Changing a minibinder against a SiaC family protein

The target is a SiaC family regulatory phosphoprotein domain-containing protein from unclassified Flavobacteriales, possibly just one domain of it: MDKFEIKEDTNTPLVLINFKTGNIKLIGSSTHSKPEEFYPTILKMLKKYFEDPAKSTKVLIDLDYYNDTSFNYIFQLVELIVGLEKFNRTQLNLEWYCHPEDRGILDDIKMISYQLQYPIKVLTYELVG

The starting binder has 63 residues: QDLAGLSPAERAEVSKQSRLRKFRMFHGSLSRQLGASSSTRERAALKKAMGQLEALRAEIVPE

The site on the target is mostly helical. One stretch supplies Asp68, Phe71, Asn72 and Phe75, and another supplies Arg103, Gly104, Asp107, Asp108, Lys110, Met111, Ile112, Tyr114 and Gln115, while Tyr66 and Gln117 lie in loops. The binder faces this mixture of charged and nonpolar side chains with two helices.

Every structure here is a model, and every verdict on binding is a prediction drawn from the modeled interface, not a measurement. Each mutant is made from the running best and compared with it, beginning with the starting binder.

1. What happens with Ile60→Tyr, in the binder's second helix? The change is computed to be strongly unfavorable. Isoleucine only grazes the target's Asp107 and Met111, whereas tyrosine rests against Asp107 and no longer reaches Met111. A large ring beside a carboxylate may be a poor fit, but so modest a shift in contacts does not explain the size of the setback. Ile60 stays.

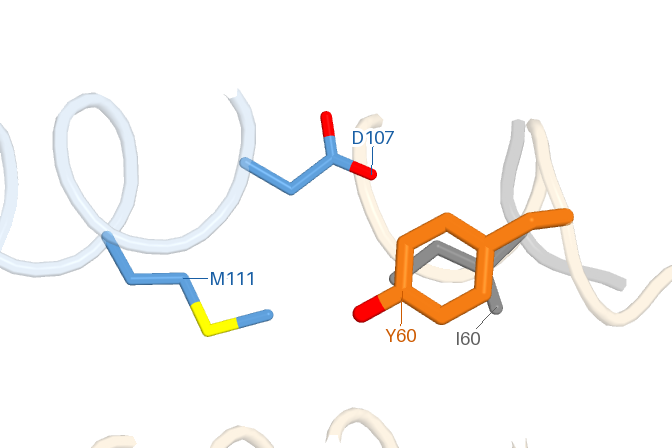
Ile60→Tyr near Asp107 and Met111, with the old side chain in gray, the new one in orange and the target's residues in blue. Only one of the repeated predictions is pictured each time, with dashes for its possible hydrogen bonds; only those that persist from model to model count as bonds in the text.

2. How does Lys48→His, in the same helix, compare? It is computed to be about neutral. Lysine brushes the target's Gln117, and histidine makes no lasting contact at all. Elsewhere, the binder's Ser29 gains a hydrogen bond to the target's Gln115, without any net benefit. Position 48 appears to contribute little, and the starting binder remains the running best.

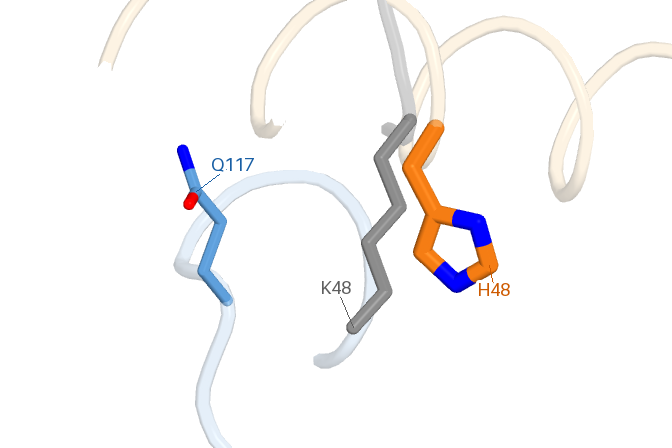
Lys48→His beside the target's Gln117.

3. What comes of pairing Lys22→Met in the first helix with Glu59→Tyr in the second? The pair is computed to be highly unfavorable, and the mutant cannot be placed reliably on the target. Lys22 forms salt bridges with the target's Asp68 and Asp108 and also lies against Phe71 and Met111. Methionine offers a similar long chain without the charge. Glu59 only skims the target's Arg103 and Lys110, so the lysine is the likelier loss, though this mutant cannot separate them. Neither change is kept.

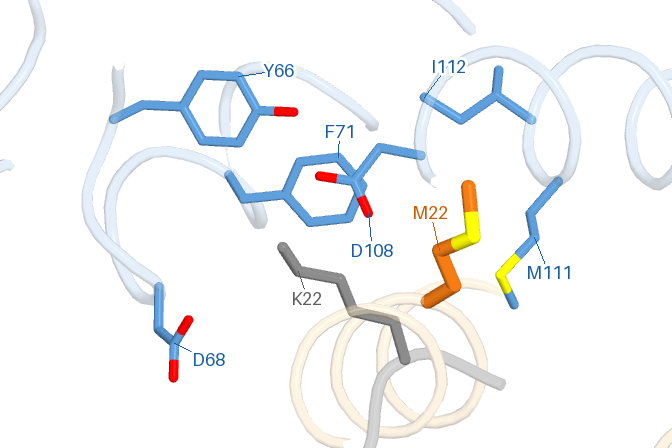
Lys22→Met among the target's Asp68, Phe71, Asp108 and Met111.

4. And Phe26→Trp together with Glu59→Leu? This mutant, too, is computed to be very unfavorable, with no dependable binding arrangement. The binder's Phe26 sits against the target's Phe71, Phe75, Met111 and Gln115, a largely nonpolar patch well suited to a phenyl ring. The bigger tryptophan may not fit there. Position 59 is peripheral, but it changes at the same time and could share the blame. Both are set aside.

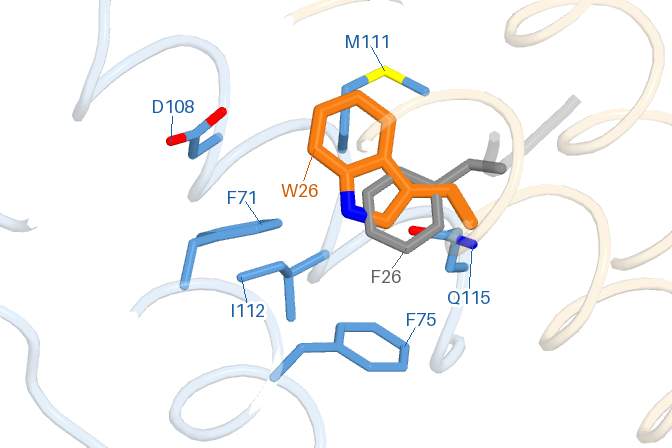
Phe26→Trp with the target's Phe71, Phe75, Met111 and Gln115 around it.

5. What does Pro62→Ala do at the end of the binder's second helix? It is computed to be favorable and becomes the running best. Neither residue holds a contact with the target. The new feature is that the binder's Glu63 comes near the target's Asp107, and two negative charges would ordinarily repel, so the contacts do not account for the gain. Alanine can donate the backbone hydrogen bond that proline cannot, which may help the helix end settle.

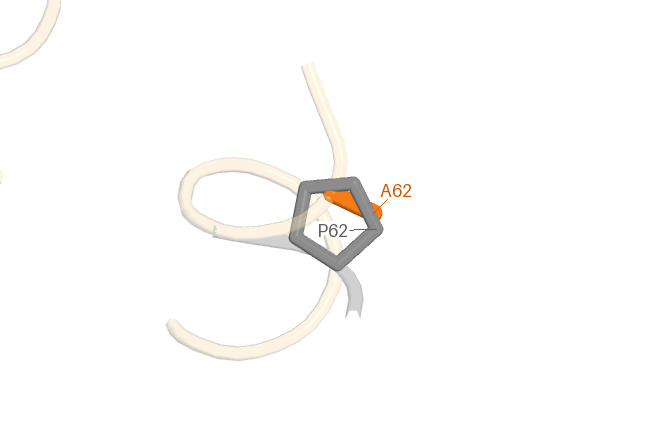
Pro62→Ala, with no target residue close enough to be drawn.

6. How do Lys22→Tyr and Gln33→Glu, both in the first helix, fare? Together they are computed to be strongly unfavorable, and no trustworthy complex emerges. Tyrosine cannot replace the lysine's salt bridges to the target's Asp68 and Asp108. Gln33 only just reaches the target's Gln115, so it has less to lose, although glutamate adds negative charge to a binder facing an acidic site. The running best is unchanged.

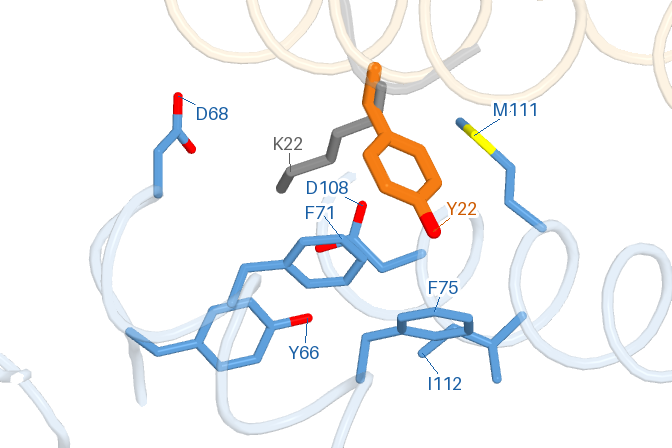
Lys22→Tyr, overlaid on the earlier design's pose, near the target's Asp68, Phe71, Asp108 and Met111.

7. What if Lys22→Tyr comes with Ser18→Lys instead? The result is again computed to be highly unfavorable, with the binder's position left uncertain. Ser18 donates a hydrogen bond to the target's Asp68, and a lysine there could in principle pair with the same carboxylate. Yet a positive charge one helical turn away does not make up for these replacements, which suggests that the exact placement of the charge matters. Ser18 and Lys22 remain.

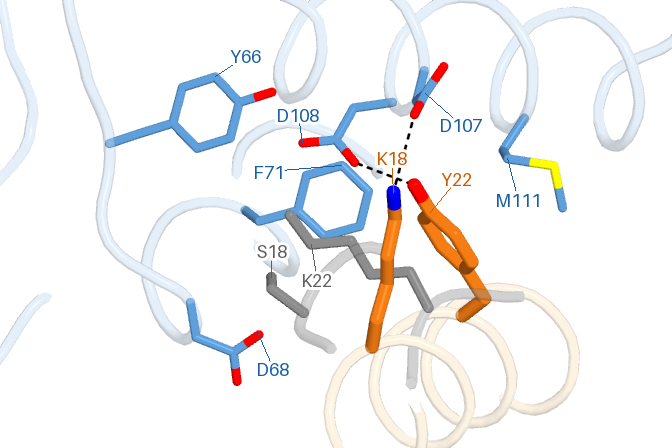
Lys22→Tyr and Ser18→Lys near the target's Asp68, Phe71, Asp107 and Asp108.

8. What follows from making Arg19→Glu, Met25→Ile, Lys48→Ala and Leu56→Lys at once? The set is computed to be very unfavorable and yields no credible pose. Arg19 forms a salt bridge with the target's Asp107 and leans on Arg103, Gly104 and Met111, so glutamate would turn an attraction into a repulsion. Leu56 nestles against the target's Asp107, Lys110, Met111 and Tyr114, where lysine would bring charge into a partly nonpolar contact. Met25 merely brushes the target's Phe71 and Asn72, and Lys48 is free of the target here. Positions 19 and 56 are both plausible causes, and all the changes are dropped.

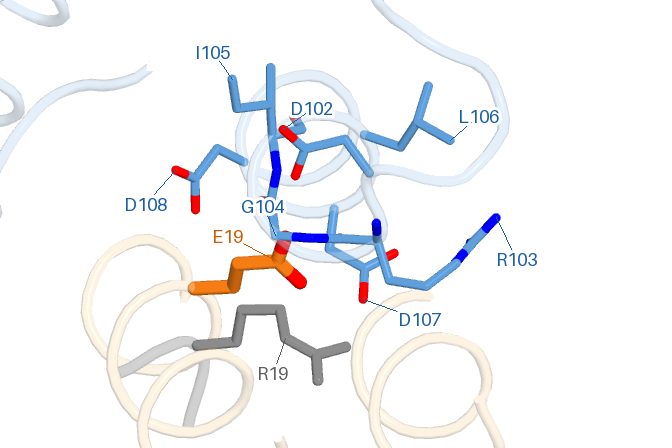
Arg19→Glu, overlaid on the earlier design's pose, beside the target's Arg103, Gly104, Asp107 and Asp108.

9. What is the effect of Lys22→Gln by itself? It is computed to be strongly unfavorable, and the binder no longer finds a reliable position. Glutamine is polar and can form hydrogen bonds, but it is shorter than lysine and neutral, so it cannot make salt bridges with the target's Asp68 and Asp108. This mutant isolates position 22. Since methionine and tyrosine also lack the charge, a need for a long, positive side chain fits all these results. Lys22 is retained.

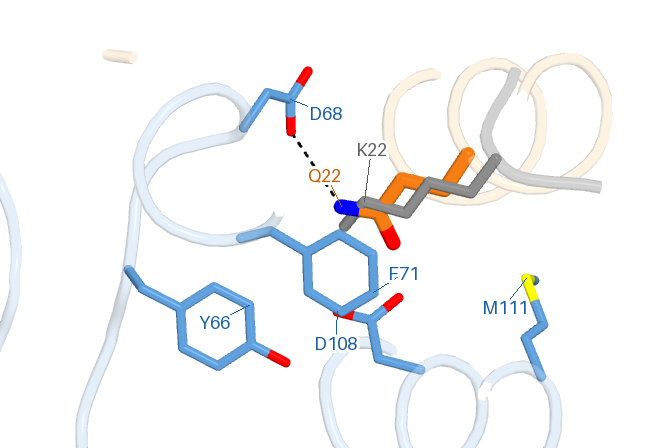
Lys22→Gln with the target's Asp68, Phe71, Asp108 and Met111.

10. Where do Arg19→Gly and Arg21→Trp leave the design? They are computed to be highly unfavorable, with no convincing model of the complex. Arg19 pairs with the target's Asp107 and Arg21 with its Asp68, and neither replacement can form a salt bridge. Glycine also removes the side chain that lies along the target's Gly104 and Met111, and it tends to loosen helices. The share of each change is unknown, and both arginines stay.

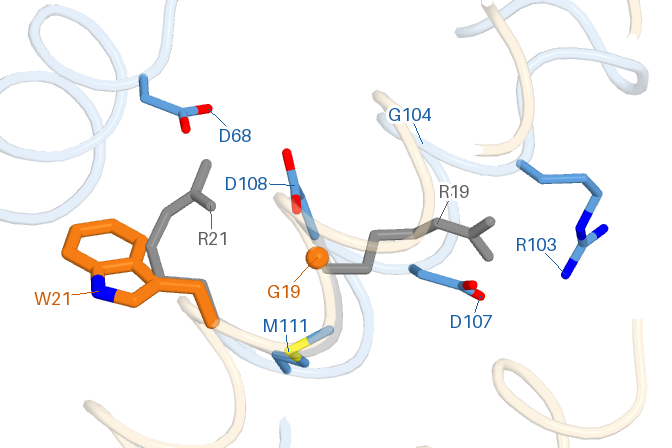
Arg19→Gly and Arg21→Trp, overlaid on the earlier design's pose, near the target's Asp68, Gly104, Asp107 and Met111.

11. How about Lys22→Val, Phe26→Thr, Gln52→Arg and Ile60→His, spread over both helices? This combination is computed to be very unfavorable, and its placement is unresolved. Valine cannot bridge the target's Asp68 and Asp108, and threonine is probably too small to cover Phe71, Phe75 and Met111 as Phe26 does. The binder also changes Gln52, which rests on the target's Tyr114, and Ile60, which rests on Asp107. Losing Lys22 could be enough, so little is learned about the others. Nothing is carried forward.

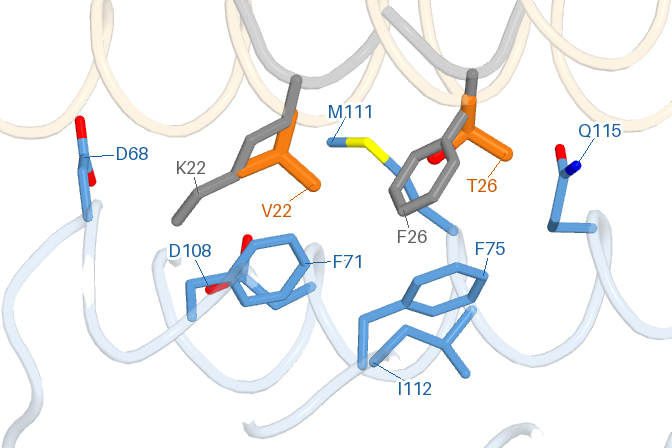
Lys22→Val and Phe26→Thr, overlaid on the earlier design's pose, among the target's Asp68, Phe71, Phe75, Asp108 and Met111.

12. What do Ala45→Tyr and Ala49→Leu bring to the second helix? They are computed to be strongly unfavorable. Both alanines lightly touch the target's Gln117, and Ala49 also grazes Tyr114. Their larger replacements press more fully against those same residues, but the binder's Leu56 loses its contact with Tyr114. The extra bulk may wedge the helix away from its seat, a reminder that new contacts can cost existing ones. The alanines are kept.

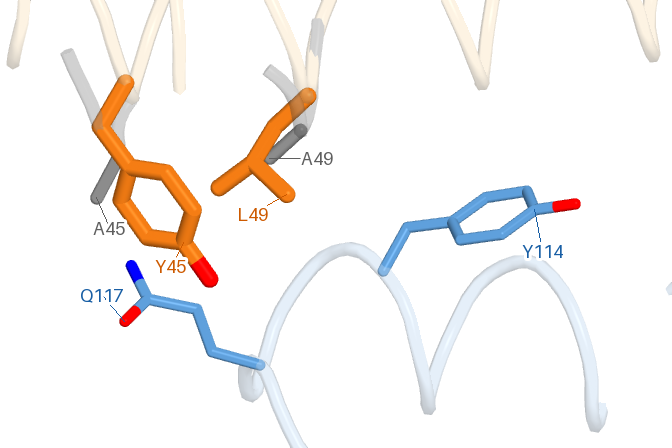
Ala49→Leu and Ala45→Tyr next to the target's Tyr114 and Gln117.

13. How do Arg57→His and Glu59→Lys turn out? The pair is computed to be favorable, and this mutant takes over as the running best. Position 57 stays clear of the target before and after, and Lys59 gives up the faint contact that Glu59 has with the target's Lys110. The contacts offer no explanation. An effect on the helix itself or on its charge distribution is possible, and neither change can be credited alone.

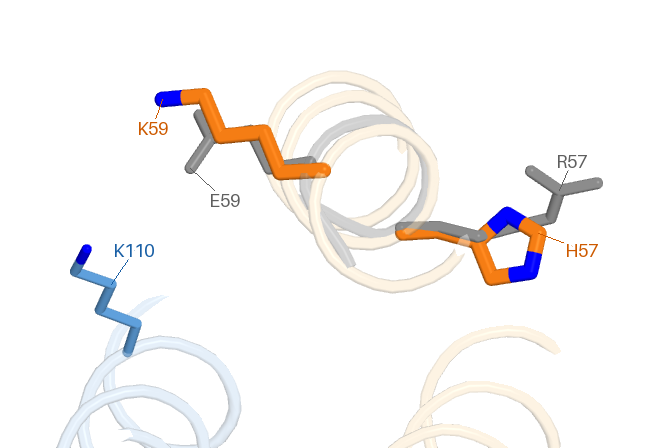
Glu59→Lys and Arg57→His, with the target's Lys110.

14. What about Asp2→Asn, Gly35→Ala, Lys48→His and Leu53→Met together? They are computed to be favorable, and all four pass into the running best. Of these, only position 53 sits against the target: methionine keeps leucine's contacts with Met111 and Tyr114 and extends to Gln115. Its longer, flexible chain may follow that surface better, while alanine at 35 may steady the first helix. Meanwhile, the binder's Leu3 loses a contact with the target's Tyr65. Lys48→His alone is about neutral in mutant 2, but the gain cannot be assigned to any one change.

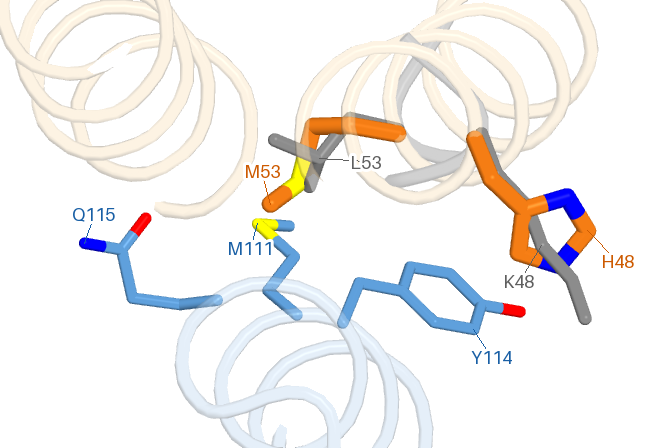
Leu53→Met and Lys48→His, with the target's Met111, Tyr114 and Gln115.

15. What results from Arg19→Gln, Phe23→Leu, Met53→Gln and Glu63→Lys? The mutant is computed to be highly unfavorable and has no dependable pose. Glutamine at 19 cannot keep the salt bridge to the target's Asp107, and glutamine at 53 puts a polar amide against Met111 and Tyr114. Phe23 has only a glancing contact with Met111. Lysine at 63 would remove a negative charge near Asp107, but any such benefit fails to offset the rest. The running best stands.

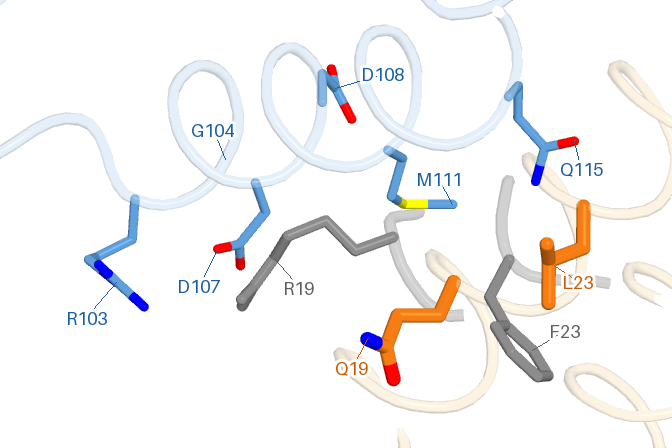
Arg19→Gln and Phe23→Leu near the target's Gly104, Asp107, Met111 and Gln115.

16. How does the single change Gln52→Phe perform? It is computed to be unfavorable. Both side chains lie against the target's Tyr114, so the ring finds no new partner. The binder's Met53 loses its contact with the target's Gln115, while its Gln1 and Leu3 pick up the target's Asn67 and Tyr65, respectively. The rigid ring may shift the binder in a way these distant contacts cannot repay. Gln52 stays.

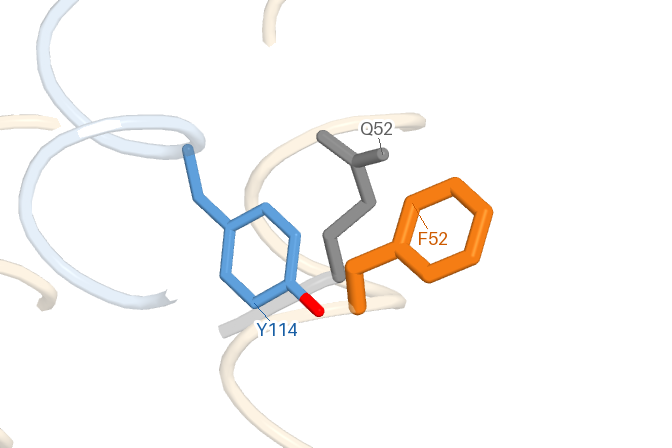
Gln52→Phe beside the target's Tyr114.

17. What do Arg19→Tyr and Ala49→Gly do? They are computed to be unfavorable, though the binder still takes up a defined position. Tyr19 keeps the contact with the target's Met111 but loses Gly104 and the salt bridge to Asp107. Gly49 skims the target's Tyr114 and Gln117 just as alanine does. Elsewhere, the binder's Ile60 settles against Asp107 and its Glu63 moves away from it. The missing salt bridge is a likely cost, consistent with the other replacements of Arg19, although glycine may also weaken the helix. Neither change is adopted.

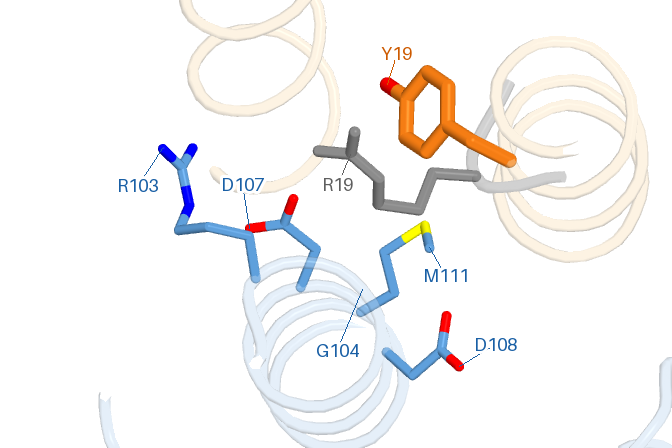
Arg19→Tyr with the target's Arg103, Gly104, Asp107 and Met111.

18. What is the outcome of Lys22→Ile, Met25→Ile, Phe26→Trp and Glu63→Leu? The set is computed to be very unfavorable, and the complex cannot be modeled with confidence. Isoleucine at 22 has no charge for the target's Asp68 and Asp108, and tryptophan may again crowd the patch around Phe75 and Met111. Met25 is marginal, near the target's Phe71 and Asn72. Removing Glu63's charge from beside Asp107 does not rescue the mutant, and the running best is left as it is.

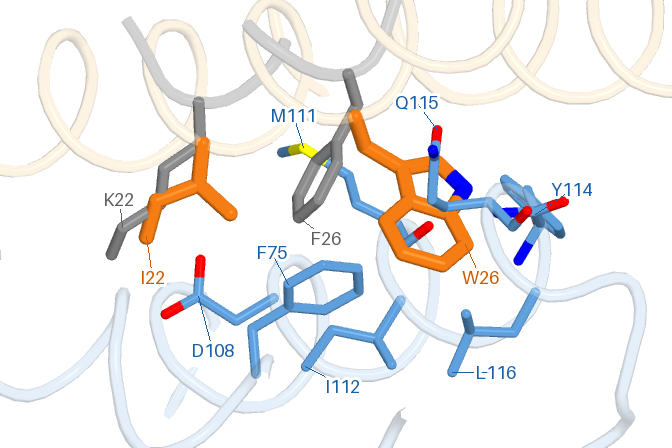
Phe26→Trp and Lys22→Ile, overlaid on the earlier design's pose, near the target's Phe75, Asp108, Met111 and Gln115.

The best design overall is mutant 14, which carries Asp2→Asn, Gly35→Ala, Lys48→His, Leu53→Met, Arg57→His, Glu59→Lys and Pro62→Ala. It is computed to be far more favorable than the starting binder, and its interface is predicted with confidence. Its sequence is: QNLAGLSPAERAEVSKQSRLRKFRMFHGSLSRQLAASSSTRERAALKHAMGQMEALHAKIVAE

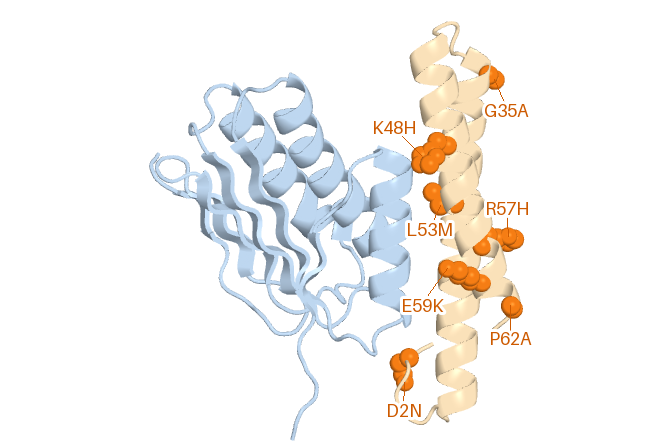
The whole final complex, with the target in pale blue, the binder in pale orange and the side chains that differ from the start as orange spheres.

What does this target want from a binder? The predictions favor a first helix that presents positive charge to the target's aspartates. The clearest case is Lys22, which bridges Asp68 and Asp108 and is replaced in none of the favorable mutants. Arg19 pairs with Asp107, Arg21 pairs with Asp68, and Ser18 hydrogen-bonds to Asp68, although these three are changed only in combinations. Next to them, the predictions favor a phenyl ring at binder position 26, against the target's Phe71, Phe75 and Met111, with the binder's Ser29 and Leu30 meeting Gln115.

On the second helix, they favor medium-sized nonpolar side chains, Met53 and Leu56, over the target's Met111 and Tyr114, with glutamine at 52, isoleucine at 60 and small residues at 45 and 49. They argue against neutralizing or reversing the first helix's charges at the interface, resizing Phe26, making 53 or 56 polar, and adding bulk at the rim. The computed gains come from mutants that preserve this core and mostly alter positions with little or no target contact.